The target is a CoA-binding protein from Thalassotalea, or possibly one domain of it: MQDIIDTLKQVKTIALLGASDKPQRASHRVMAYLQQQGYRVLPVNPQLAGQTLHNEMVFASLADVVANISEPIDMVDVFRLPKYLAEIVEQCHTLAIGIIWTQLGVVDADAQALAQQYGIDMIVDRCPKIDIPTLQSQGLLSEPVHG

The starting design is a 70-residue minibinder: QSMSESERERERRKLRELARRLIAMVKREGFSPEEIKRIIERVVKNRGSEMAREVFFEEFDAFLEEEEAR

The site comprises two helical stretches of the target, around Val66 and Thr94, and their adjoining loops. From the binder's first helix, Leu18, Arg21, Leu22 and Met25 meet the stretch from target Glu90 to Leu95, while Glu29 reaches target Ser61. Binder Phe31, in the following loop, lies against the other stretch, and the second helix spans both with Arg38, Ile39, Arg42, Val43 and Arg47. All structures and changes in binding described here come from computation, not measurement.

The first variant changes binder Arg42 to Lys and Asn46 to Arg, and is predicted to diminish binding. Lys42 keeps the hydrogen bonds to the target backbone at Val66 and Ala67 and also reaches Ile69, but gives up packing against Ser70. Arg46, replacing a loosely engaged residue, bonds to the backbone of target Ile73 and rests on Ala96. These mostly favorable contacts do not explain the decline.

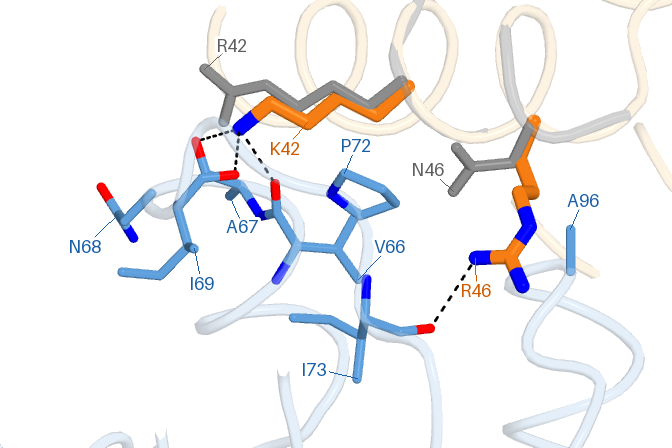
Arg42 to Lys and Asn46 to Arg near target Val66, Ala67 and Ile73, with old side chains gray, new ones orange and target residues blue. Throughout, dashed lines are the polar contacts of just the one model drawn; a bond that most other predictions lack is treated as absent in the text.

With Arg21 to Glu, Glu29 to Gln and Phe31 to Tyr, computed binding goes down sharply. The salt bridge to target Glu90 and hydrogen bond to Thr94 disappear, and Glu21 may repel its former acidic partner. Gln29 still bonds to target Ser61. Tyr31 bonds to target Asp64 but leaves Ala63, and binder Arg38, Ile39 and Arg42 also lose contacts.

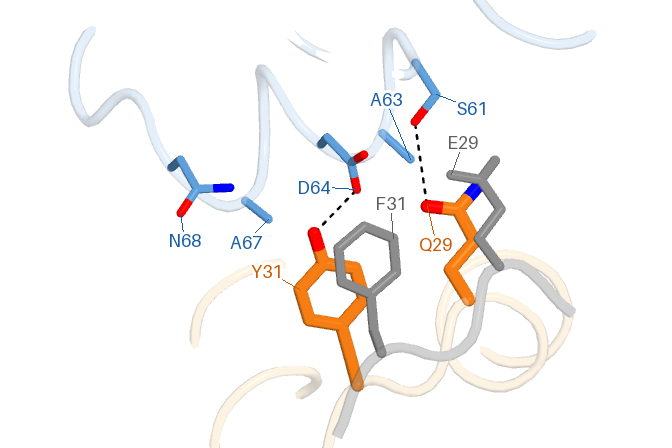
Phe31 to Tyr and Glu29 to Gln beside target Ser61, Ala63, Asp64 and Ala67.

Changing Arg38 to Asn, Arg42 to Ser and Arg47 to Ala has a strongly negative predicted effect. The arginines donate hydrogen bonds to the target backbone at Val66, Ala67 and His93, which shorter side chains probably cannot reach. No reliable bound arrangement emerges.

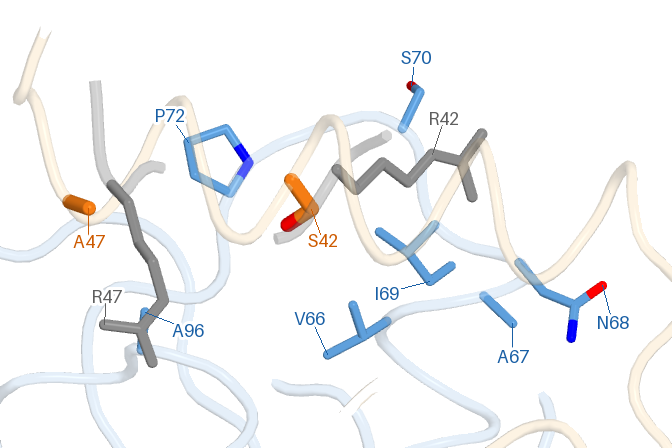
Arg42 to Ser and Arg47 to Ala with target Val66, Ala67 and Ala96.

A variant combining Glu29 to Gln, Lys37 to Glu, Arg42 to Lys and Asn46 to Arg comes out far behind in the prediction. Lys42 and Arg46 behave much as in the first variant, Gln29 retains target Ser61, and position 37 has no stable partner. Binder Phe31 and Ile39 lose their packing on target Ala67 and Val66 respectively, suggesting a looser hydrophobic fit.

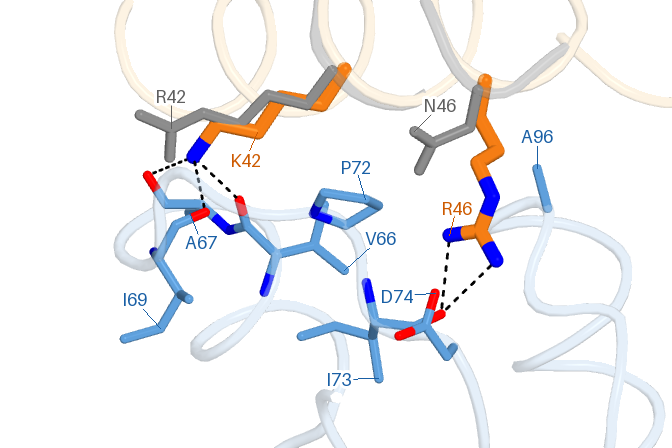
Arg42 to Lys and Asn46 to Arg among target Val66, Ile69, Pro72 and Ile73.

Arg21 to Gln, Leu22 to Tyr and Glu29 to Gln together are predicted to diminish binding greatly. Neutral glutamine cannot form the salt bridge to target Glu90, and tyrosine may be too bulky for leucine's place on target Thr94. The binder cannot be placed with confidence, so both explanations are tentative.

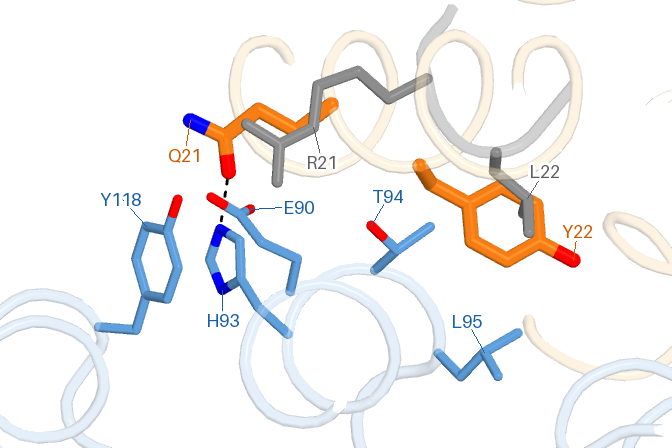
Leu22 to Tyr and Arg21 to Gln facing target Glu90, His93 and Thr94.

Pairing Arg21 to Val with Arg38 to Trp sends computed binding steeply down. Hydrophobic groups replace the flexible, charged side chains that reach target Glu90 and the Ala67 backbone. The complex is too uncertain to show which replacement matters more.

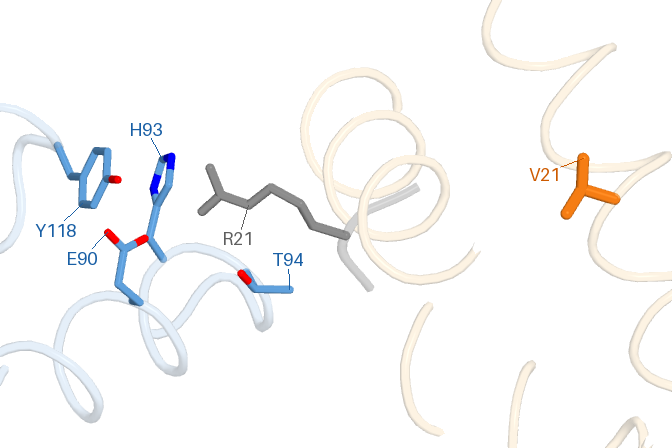
Arg21 to Val, overlaid on the earlier design's pose, near target Glu90 and Thr94.

The variant with Leu18 to Met, Glu29 to Pro, Arg42 to Asn and Val43 to Tyr scores far below the running best. Its contacts are unresolved, but proline cannot supply the side-chain bond to target Ser61 and may distort the first helix. Asparagine shortens the reach of position 42, and tyrosine may crowd target Leu95.

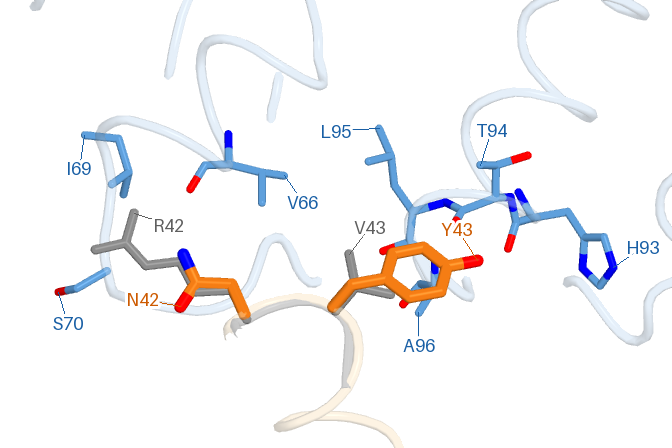
Arg42 to Asn and Val43 to Tyr, overlaid on the earlier pose, near target Val66 and Leu95.

For Ser2 to Asn, Arg21 to Thr and Arg42 to Lys, the predicted effect is strongly negative. Position 2 stays out of the interface, while Thr21 loses target Glu90 and only grazes Thr94. Lys42 again trades packing on target Ser70 for a bond to Ile69, and binder Ile39 slips off target Val66. Weakening both helices at once may account for the drop.

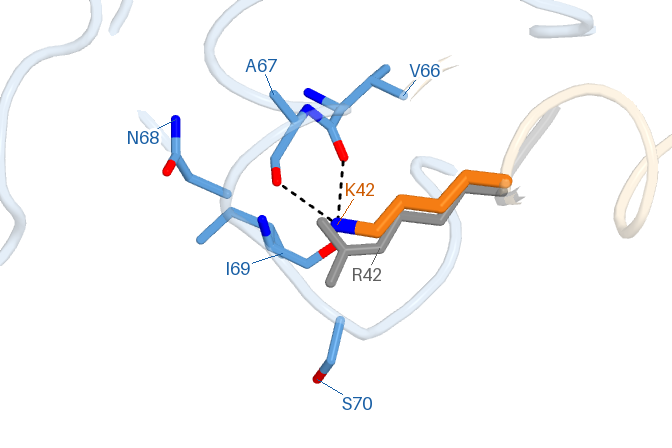
Arg42 to Lys beside target Val66, Ala67, Ile69 and Ser70.

Mutating Leu18 to Lys, Arg21 to Glu, Met25 to Ser and Arg42 to Met leaves the design far behind in the prediction, with no dependable docking. Polar residues replace the nonpolar cover over target His93, Thr94 and Leu95, and methionine cannot donate arginine's hydrogen bonds to the target backbone.

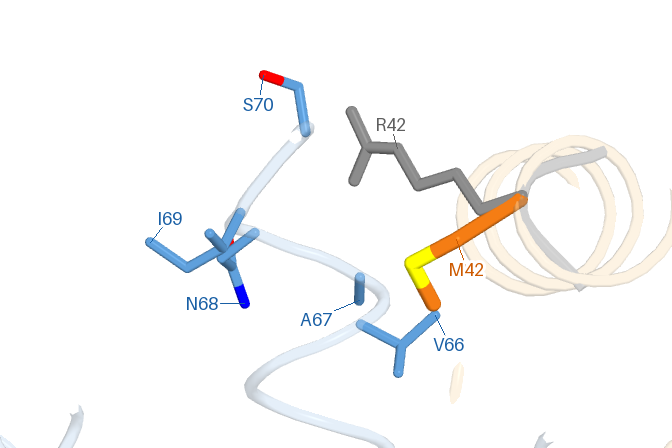
Arg42 to Met, superposed on the earlier pose, with target Val66, Ala67 and Ser70.

With Arg21 to Tyr and Ile39 to Phe, computed binding falls a long way. Tyrosine lacks the charge to pair with target Glu90, and phenylalanine may fit poorly where isoleucine meets target Val66 and Ala67. Neither ring can be located reliably against the target.

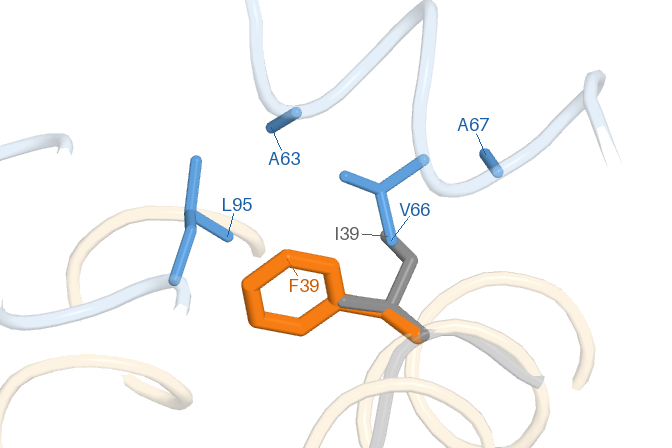
Ile39 to Phe, superposed on the earlier pose, near target Val66, Ala67 and Leu95.

Arg21 to Leu, Phe31 to Tyr, Arg38 to Val and Arg42 to Val are jointly predicted to diminish binding severely. No clear binding mode remains. Valine cannot replace the arginines' bonds to the target backbone at Val66 and Ala67, and its branched shape may also weaken the second helix.

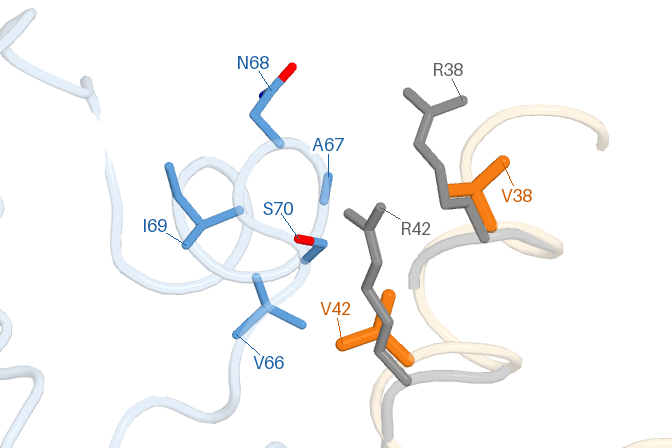
Arg42 to Val and Arg38 to Val opposite target Val66 through Ser70.

The combination of Leu18 to Lys, Met25 to Gln and Arg38 to Ser scores far below the running best, still the starting design. The new contacts are uncertain, but the mutations plausibly cost both nonpolar packing on target His93 to Leu95 and the backbone bond to Ala67.

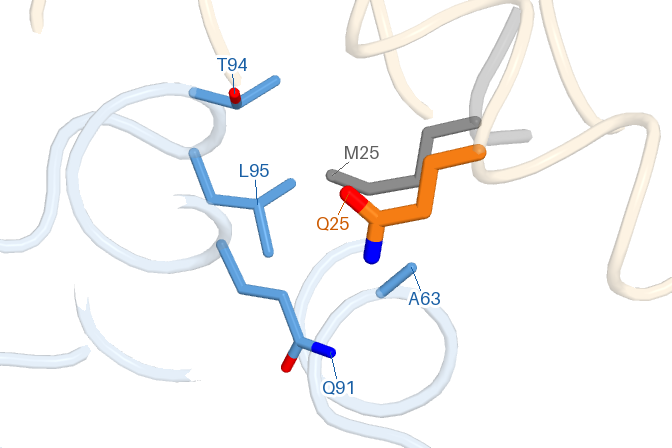
Met25 to Gln with target Gln91, Thr94 and Leu95.

Changing Val44 to Ala and Asn46 to Arg is predicted to boost binding, and this variant becomes the running best. Where Asn46 only brushes the target, arginine lies against target Pro72 and hydrogen-bonds to the Ile73 backbone. Position 44 makes no lasting contact in either form. The longer reach is a plausible cause, but Arg46 is never tested alone and also occurs in the losing variants that pair it with Lys42.

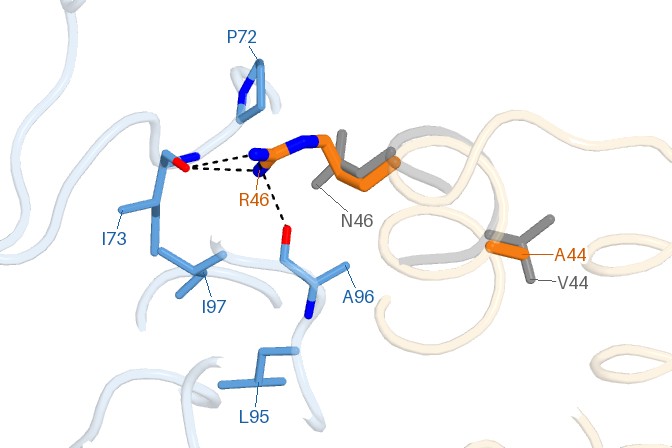
Asn46 to Arg and Val44 to Ala near target Pro72, Ile73 and Ala96.

Adding Arg21 to Ser, Asp61 to Arg, Glu66 to Arg and Arg70 to Gln to this binder has a positive predicted effect, and all are carried forward. Ser21 gives up the salt bridge to target Glu90 and only skims Thr94, so the bridge is dispensable here, and earlier declines cannot simply be blamed on its loss. The other mutations, in the third helix and tail, have no steady target partners. The binder becomes more positively charged, but its contacts do not explain the gain.

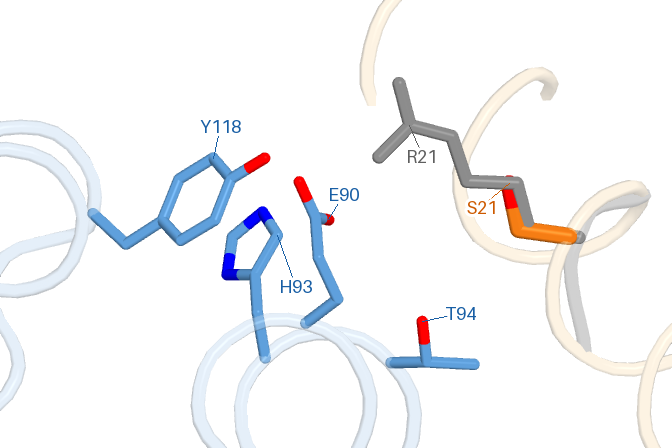
Arg21 to Ser facing target Glu90, His93 and Thr94.

With Phe31 to Leu, Ile39 to Val and Val43 to Leu, computed binding goes down markedly. Val39 and Leu43 keep their partners, but Leu31 holds only target Ala63, losing Asp64 and Ala67. Binder Arg42 stops packing on target Val66, and binder Arg47 loses target His93 and Ala96. Although binder Arg38 gains a bond to target Asn68, binder Glu35 approaches the like-charged target Asp64. Even conservative changes in shape appear to shift the whole interface.

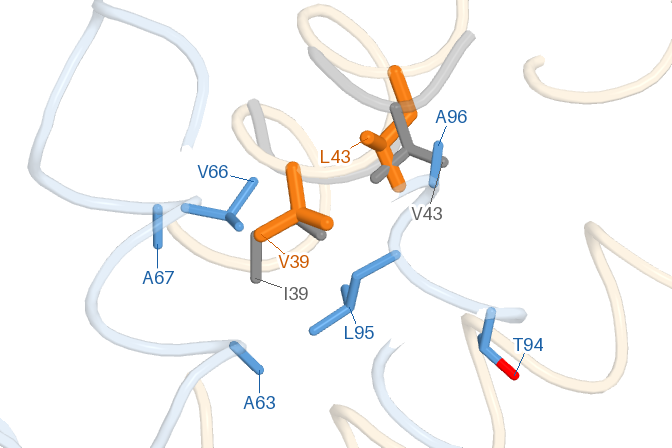
Ile39 to Val and Val43 to Leu beside target Val66, Ala67 and Leu95.

A variant carrying Leu22 to Ile, Glu29 to Ala, Ile39 to Arg and Arg42 to Lys comes out far behind in the prediction and finds no convincing position on the target. Alanine cannot keep the bond to target Ser61, and Arg39 would bring a charge onto the nonpolar target residues Val66 and Ala67.

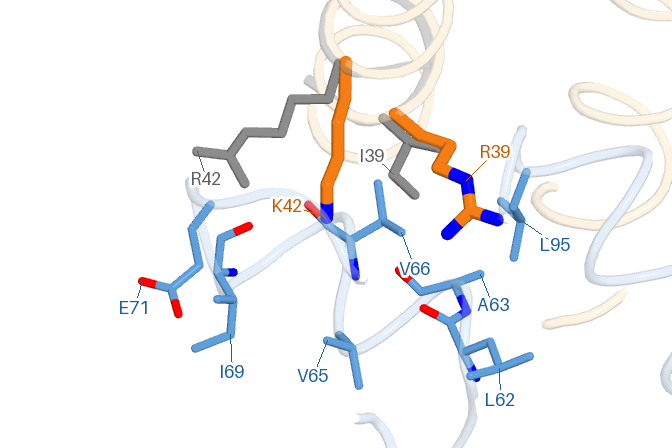
Arg42 to Lys and Ile39 to Arg, overlaid on the earlier pose, near target Ala63, Val66 and Ile69.

With binder Glu17 to Arg, Phe56 to Tyr and Glu68 to Ala, computed binding goes up, and the mutations join the running best. None of these positions, in the first and third helices, touches the target consistently before or after. Binder Arg47 gains a hydrogen bond to the backbone of target Thr94, so the benefit may be indirect, through seating or overall charge.

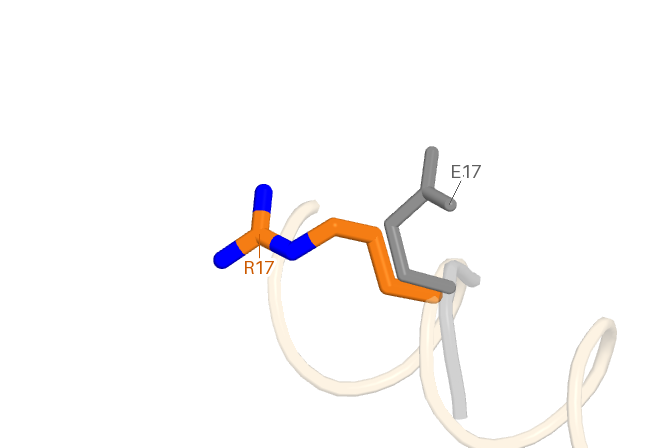
Glu17 to Arg, with no target residue near enough to be drawn.

Leu22 to Phe, Val43 to Glu and Arg47 to Glu together score far below the running best, yielding no trustworthy complex. Phenylalanine may crowd target Thr94, and Glu43 would set a charge against target Leu95. Glu47 cannot donate hydrogen bonds to the backbone carbonyls of target His93 and Thr94.

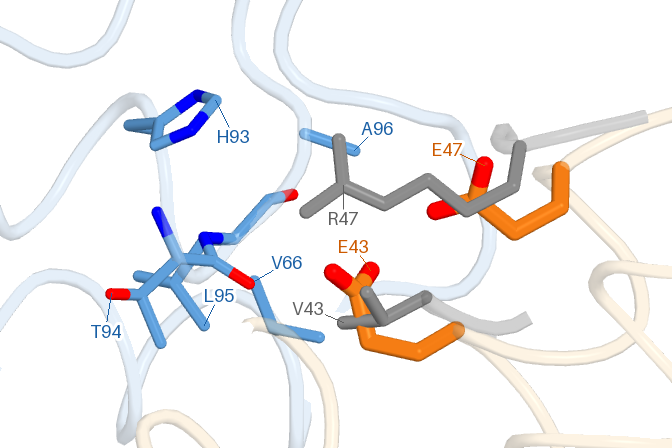
Arg47 to Glu and Val43 to Glu, superposed on the earlier pose, near target His93 through Ala96.

The best design overall carries Glu17 to Arg, Arg21 to Ser, Val44 to Ala, Asn46 to Arg, Phe56 to Tyr, Asp61 to Arg, Glu66 to Arg, Glu68 to Ala and Arg70 to Gln. It comes out far ahead of the start in the prediction, with a confidently modelled interface. Its sequence is: QSMSESERERERRKLRRLARSLIAMVKREGFSPEEIKRIIERVAKRRGSEMAREVYFEEFRAFLEREAAQ

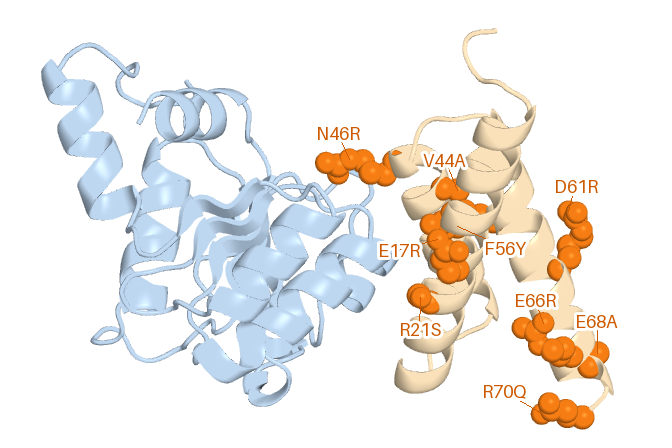
The final complex, with the target pale blue, the binder pale orange and side chains that differ from the start as orange spheres.

Against this target, the predictions favor a closely fitted nonpolar patch bordered by arginines. Binder Leu18, Leu22, Met25 and Val43 cover the target around His93 to Leu95, while the aromatic Phe31 and branched Ile39 cover target Ala63 to Ala67, and binder Glu29 supplies a polar partner for target Ser61. Binder positions 38, 42, 46 and 47 appear to need long hydrogen-bond donors, with arginine reaching the target backbone around Ala67, Ile73 and His93. Position 21 can be small, and the gains coincide with added positive charge, including away from the interface. Because mutations always come in groups, each individual preference is an inference. The predictions disfavor variants that shorten the second helix's interface arginines, even to lysine at position 42, put polar or charged residues into the nonpolar patch, or change the size of its side chains.